# Substitutions in a nanobody against a Bradyrhizobium DUF6894 domain-containing protein

Target, a DUF6894 domain-containing protein from Bradyrhizobium: MVKFFFDLHEGGNVLRDEDGLDLPDGRRAEVKAWHTACDVAKDSAGHGDATVKVLVRDERAAVLTVELNARVSWKD

Starting nanobody (numbered sequentially, not by an antibody scheme): QVQLVESGGGVVQPGRSLRLSCAASGFNTFLRAMGWYRQAPGKQRELVARIGAFGSYTNYADSVKGRFTISRDNSKNTMYLQMNSLKPEDTAVYYCAAKEFLFFSDDFNYWGQGTQVTVSS

This is the structural model for those sequences.
Amino acid sequence: MVKFFFDLHEGGNVLRDEDGLDLPDGRRAEVKAWHTACDVAKDSAGHGDATVKVLVRDERAAVLTVELNARVSWKD
Amino acid sequence: QVQLVESGGGVVQPGRSLRLSCAASGFNTFLRAMGWYRQAPGKQRELVARIGAFGSYTNYADSVKGRFTISRDNSKNTMYLQMNSLKPEDTAVYYCAAKEFLFFSDDFNYWGQGTQVTVSS
């Protein structure tokens, strides 16, 4: 088990995860970050474009980043 | 365990204002979306207002648009509902609700016990 931290970045704002989550490895942390980014993006539905970034850290360093971009184009 | 505690309810005359607060504690990371719901006697609980994790995305029920304002202060882990121009039809128990970060959910996971708002002439 490794403790990973998931920092949420949205529109230039940051919320830091100070508690962390124990996961088996970085692959599990990547999946968790992917799902988390999707969940956060759902919260902004109906507000046009969205960019959501989840930065994954362990106790030593940054490990990976998952970034989601949603674009809304009205067709006329 | 996550606890949500509402405050600020009361009895007021039509046209007056109230400000509800929802203090959150016991979460492991931080809260995602938060919201206010209300339930009048004999009616189903309905969404009043919703706010995203950073406070930039808000949604309101049509019946309260222009009169109510949702906000949050993440440094105090507190959400607010400013209710202006109150009407008798706003009479209800008001509940705060929240989603915790890192937990998948389409619906709110945590609910407060509620605070009564009564608007009577």
């Amino acid at each position: 088990m490794v403790k990973f931290f998931f920092d949420l970045h949205e529109g230039g704002n940051v919320l830091r995860d100070e508690d962390g989550l124990d996961l088996p490895d970085g692959r599990r942390a990547e999946v968790k970050a992917w799902h988390t980014a999707c969940d956060v993006a759902k919260d902004s539905a109906g507000h046009g474009d969205a960019t959501v970034k989840v930065l994954v850290r362990d106790e030593r360093a940054a490990v990976l980043t998952v970034e989601l971009n949603a674009r809304v184009s009205w067709k006329d | 365990q996550v606890q949500l505690v509402e405050s600020g309810g009361g009895v007021v005359q039509p046209g007056r204002s109230l400000r509800l607060s929802c203090a959150a504690s016991g979460f492991n990371t931080f809260l995602r979306a938060m919201g206010w719901y209300r339930q009048a006697p004999g009616k189903q609980r309905e969404l009043v207002a919703r706010i995203g994790a950073f406070g930039s995305y808000t949604n309101y029920a049509d019946s309260v648009k222009g009169r109510f304002t949702i906000s949050r202060d993440n440094s105090k882990n507190t959400m607010y509902l400013q209710m202006n121009s109150l009407k008798p039809e706003d009479t209800a128990v008001y509940y705060c609700a929240a989603k915790e970060f890192l937990f998948f959910s389409d619906d709110f996971n945590y609910w407060g016990q509620g605070t009564q708002v009564t608007v009577s002439s």

All structures are predictions, and each binding outcome is computed from the modelled interface rather than measured.

## Y to T at position 57

Replacing Y with T at position 57, in CDR2, leaves predicted binding about unchanged. Y57 lies against target S44 and H47, whereas the shorter threonine reaches only H47, so the ring appears dispensable. The starting design remains the incumbent, the best design so far and the parent of the next mutant.

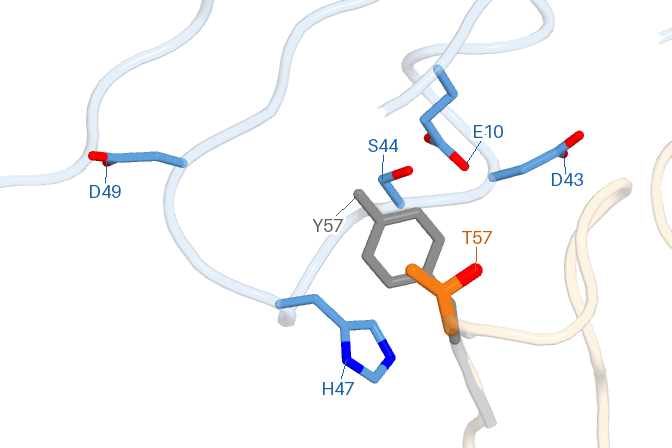
Y (gray) to T (orange) at position 57, with target residues including S44 and H47 in blue. These views use one predicted model apiece and draw its polar contacts as dashes; the text follows the consensus of the predictions, so the two can differ.

## R to G at position 50

The mutant with R to G at position 50, in CDR2, scores level with the incumbent and is not kept. R50 only grazes target D43, and glycine makes no lasting contact. Elsewhere, binder R32 gains a salt bridge to target D39 and binder Y57 meets target E10, which may offset a small loss.

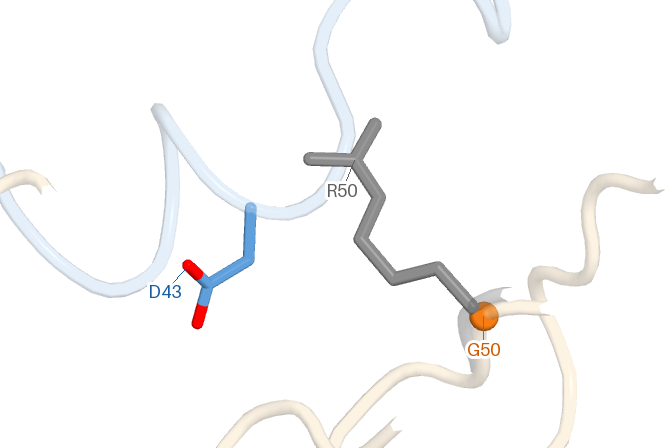
R to G at position 50, with target D43.

## F to Y at position 54

Changing F to Y at position 54, in CDR2, is predicted to impair binding. F54 rests on the target strand residues L8, E10, N13, V14 and L15. The mutant cannot be placed reliably, so its contacts are unknown, but the added hydroxyl may be hard to accommodate in this partly nonpolar site.

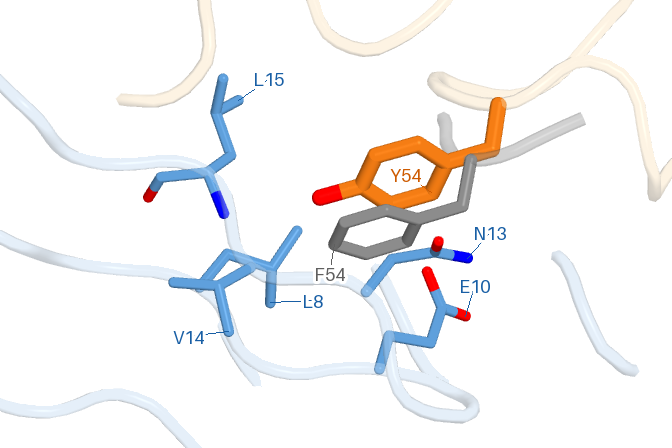
F to Y at position 54, with target L8, E10, N13, V14 and L15.

## R to Y at position 32

The substitution of R to Y at position 32, in CDR1, is predicted to be neutral and is set aside. R32 forms a salt bridge with target D43, and both touches target D39 and hydrogen-bonds to its backbone. Tyrosine instead lies on V40 and D43 of the target helix, while binder T29, F101 and L102 lose some packing. Binder R50 takes up a salt bridge to target D43, possibly compensating for the missing charge.

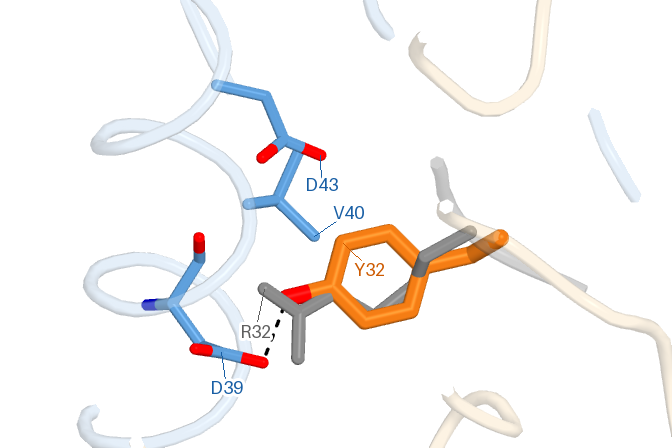
R to Y at position 32, with target D39, V40 and D43.

## A to Y at position 53

With A to Y at position 53, in CDR2, the nanobody scores below the incumbent. A53 makes only marginal contact with target L8 and L15, and the mutant yields no dependable model of the complex. Tyrosine is probably too large for the available space.

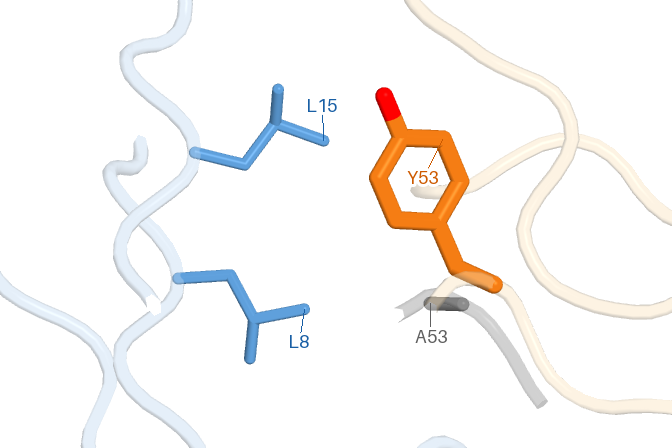
A to Y at position 53, with target L8 and L15.

## L to P at position 102

Substituting L to P at position 102, in CDR3, is predicted to impair binding. L102 sits against target F6, K32 and T36, and its backbone hydrogen-bonds to that lysine. How the mutant would dock is uncertain. Proline removes the long nonpolar side chain and the backbone NH and also constrains the loop, any of which could matter.

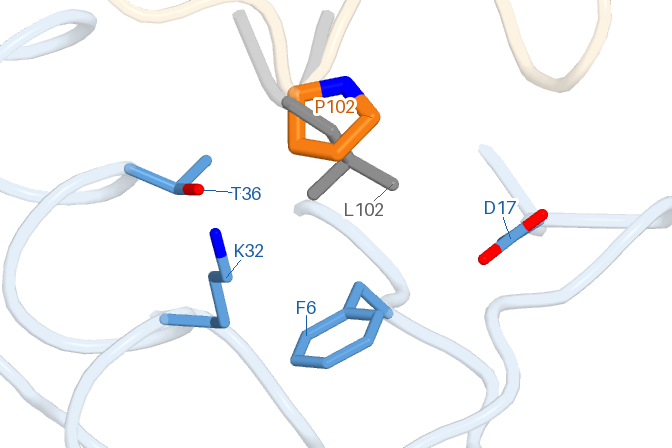
L to P at position 102, with target F6, D17, K32 and T36.

## N to T at position 28

The change from N to T at position 28, in CDR1, roughly ties with the incumbent, so asparagine stays. Either residue merely brushes target D19. The neighboring binder T29 loses its packing against target D17 at no evident cost.

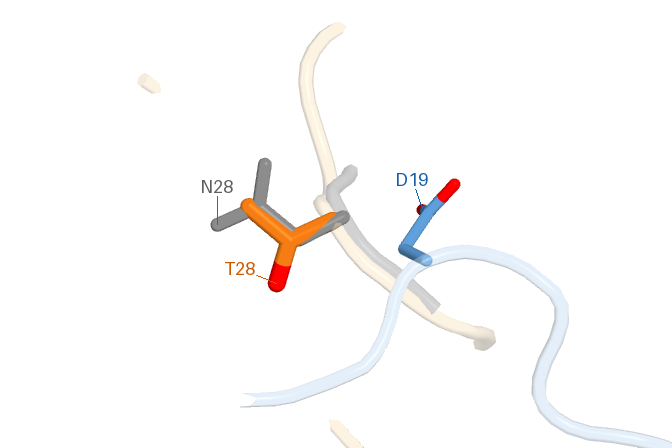
N to T at position 28, with target D19.

## Y to V at position 57

Predicted binding holds steady with Y to V at position 57, and tyrosine is retained. Like threonine, valine keeps the contact with target H47 and gives up target S44; binder R32 also comes to touch target V40. Small polar and nonpolar side chains thus seem equally acceptable here.

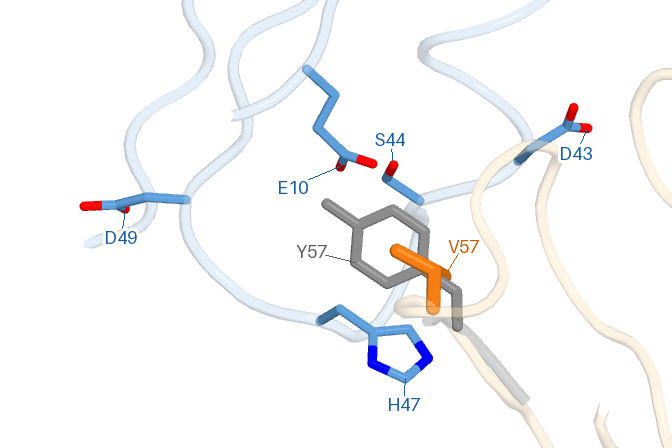
Y to V at position 57, with target residues including S44 and H47.

## T to S at position 29

Exchanging T for S at position 29, in CDR1, is predicted to improve binding. T29 packs against D17 in a target loop, whereas serine hydrogen-bonds to it, and both keep a backbone hydrogen bond to target D19. Without the methyl group, the hydroxyl may turn more freely toward the aspartate. Binder F54 also picks up a contact with target H9. This mutant becomes the incumbent.

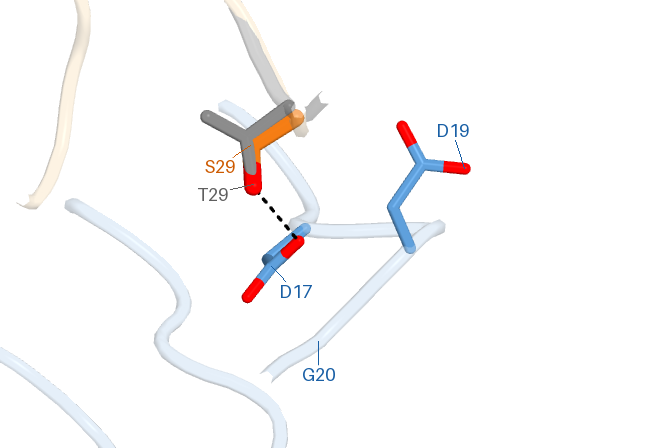
T to S at position 29, with target D17, D19 and G20.

## K to H at position 99

The mutant carrying K to H at position 99, in CDR3, scores on a par with the incumbent and is not adopted. The salt bridge from K99 to target D43 disappears, and histidine finds no stable partner. That bridge may be redundant, since binder R32 pairs with the same aspartate.

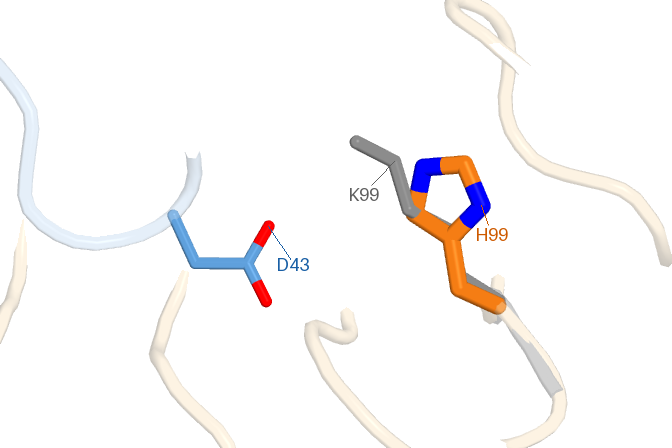
K to H at position 99, with target D43.

## F to L at position 101

Changing F to L at position 101, in CDR3, gives a mutant that scores below the incumbent. F101 spans target strand residues F6 and L8 and target helix residues T36 and V40. The prediction does not settle on a bound arrangement for the mutant. Leucine is also hydrophobic, so the ring's size and flatness are likely what this surface needs.

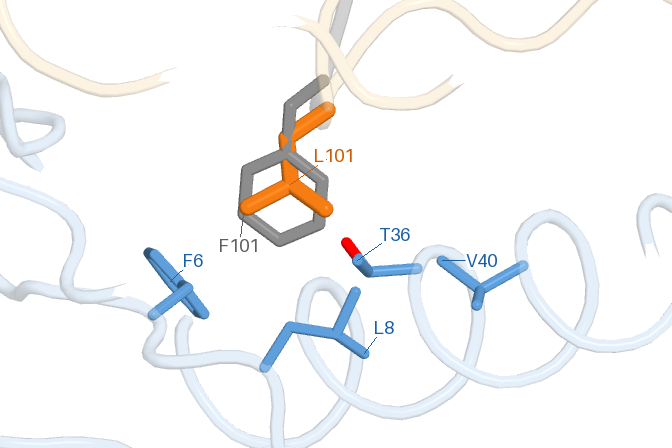
F to L at position 101, with target F6, L8, T36 and V40.

## S to H at position 105

Replacing S with H at position 105, in CDR3, has no clear effect on predicted binding, and the incumbent stands. S105 scarcely reaches target D39, and histidine has no persistent contact, although binder F104 gains one with target T36. The position appears peripheral.

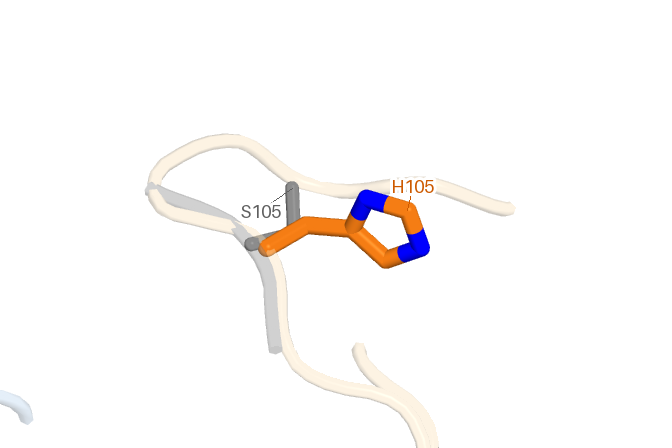
S to H at position 105, with no target residue near enough to draw.

## A to V at position 53

The mutant with A to V at position 53 scores above the incumbent and replaces it. Where alanine only skims target L8 and L15, valine packs against L8, although binder F54 loses its contact with target H9. Taken with the tyrosine mutant, this suggests a small hydrophobic gap that a modest increase in bulk fills and a large ring overfills.

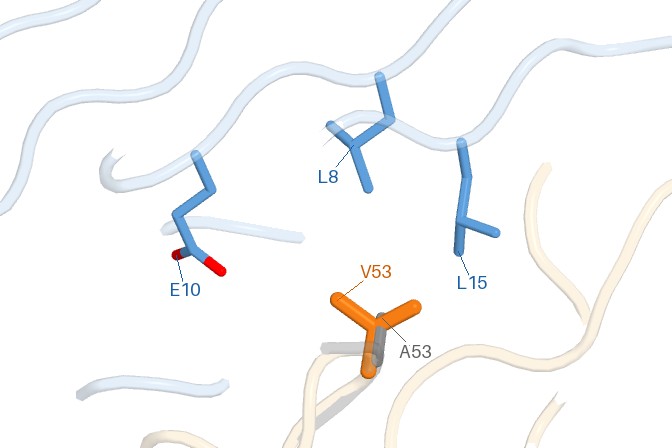
A to V at position 53, with target L8, E10 and L15.

## F to H at position 104

The substitution of F to H at position 104, in CDR3, is predicted to improve binding. F104 leans on target D39 but cannot hydrogen-bond to it through its ring. Histidine preserves the packing and adds that bond, which plausibly makes it a better neighbor for a carboxylate. Binder F30 also gains contact with target D17, and binder Y57 with target D43. H104 joins S29 and V53 in the incumbent.

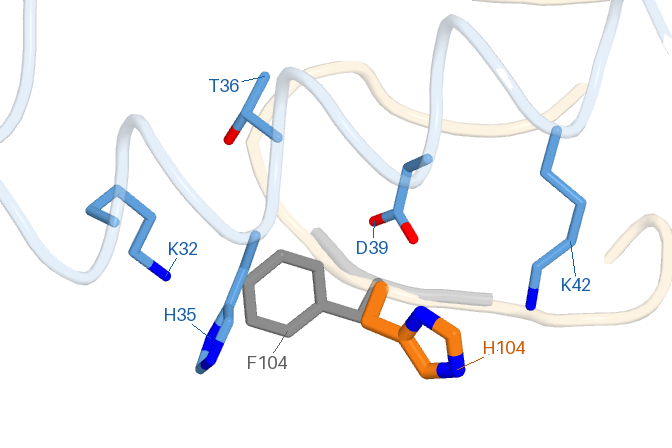
F to H at position 104, with target residues including T36, D39 and K42.

## F to M at position 30

Exchanging F for M at position 30, in CDR1, is predicted to impair binding. F30 covers target L8, L15 and D17, and methionine keeps only the last two. The hydrogen bonds from binder N28 to the target G20 backbone and from binder S29 to target D17 are also lost, as is the contact of binder L102 with target T36. A rigid ring may help hold CDR1 in place better than a flexible chain does.

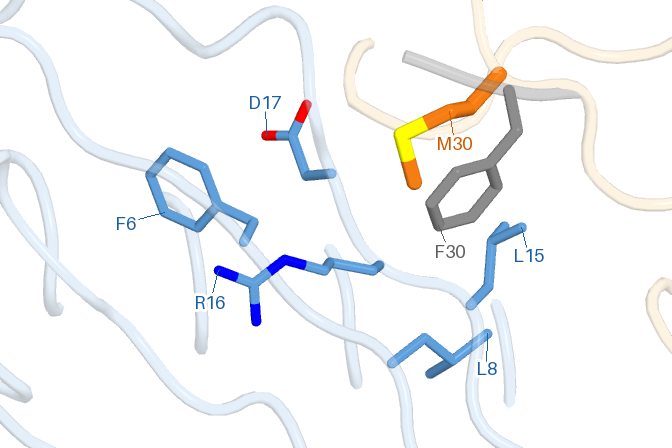
F to M at position 30, with target residues including L8, L15 and D17.

## F to I at position 54

With F to I at position 54, the mutant scores below the incumbent. Isoleucine retains target L8, E10, N13 and L15 but misses V14. Contacts along the target helix also shift: binder R32 trades its hydrogen bond to the target D39 backbone for a salt bridge and touches target V40, while binder Y57 bonds to the target D43 backbone. Since tyrosine also fares worse, the site seems to prefer a broad, wholly nonpolar ring.

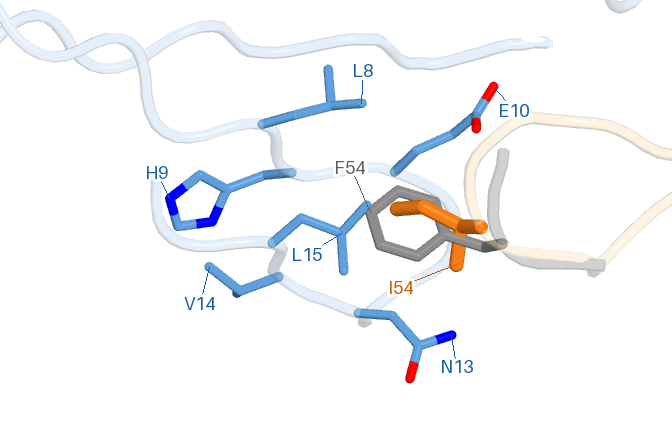
F to I at position 54, with target residues including L8, V14 and L15.

## F to W at position 30

Changing F to W at position 30 scores about even with the incumbent, so phenylalanine stays. Tryptophan keeps target L8, L15 and D17, extends to target T36 and V40, and hydrogen-bonds to the target F6 backbone. Among other rearrangements, binder F101 loses target L8 and binder L102 loses target F6. The larger ring may therefore gain its contacts partly at the expense of CDR3.

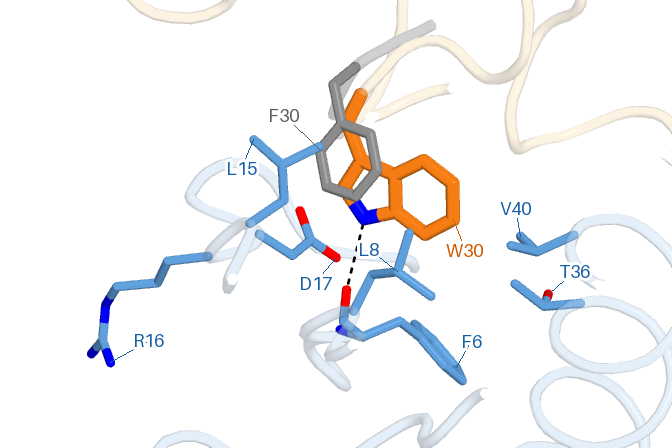
F to W at position 30, with target residues including F6, L8, T36 and V40.

## T to S at position 29, A to V at position 53 and F to H at position 104

The best design of the series carries these three substitutions. It scores far above the starting nanobody, and its interface is predicted with confidence.

Final sequence: QVQLVESGGGVVQPGRSLRLSCAASGFNSFLRAMGWYRQAPGKQRELVARIGVFGSYTNYADSVKGRFTISRDNSKNTMYLQMNSLKPEDTAVYYCAAKEFLFHSDDFNYWGQGTQVTVSS

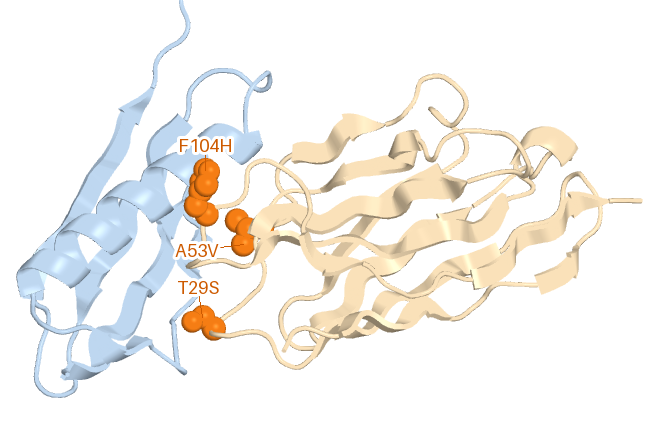
The final complex, with the target in pale blue, the nanobody in pale orange and the substituted side chains as orange spheres.

## What the predictions favor

The predictions favor close-fitting hydrophobic cover of the target surface around F6, L8, L15 and T36. In the binder, this means an aromatic residue at position 30 (F or W), a compact nonpolar one such as V at 53, F at both 54 and 101, and L at 102. Beside that patch, they favor hydrogen-bonding side chains facing the target's aspartates: S at position 29 for D17 and H at position 104 for D39.

Binder positions 28, 32, 50, 57, 99 and 105 tolerate the substitutions tried one at a time, and neither starting salt bridge to target D43 appears essential by itself. The bridge from binder D106 to target K42 is present in the final model but is not probed. The changes to avoid, according to the predictions, all lie at the hydrophobic patch: trading the rings at 30, 54 or 101 for nonaromatic side chains, adding a hydroxyl at 54, placing a bulky ring at 53, or introducing proline at 102.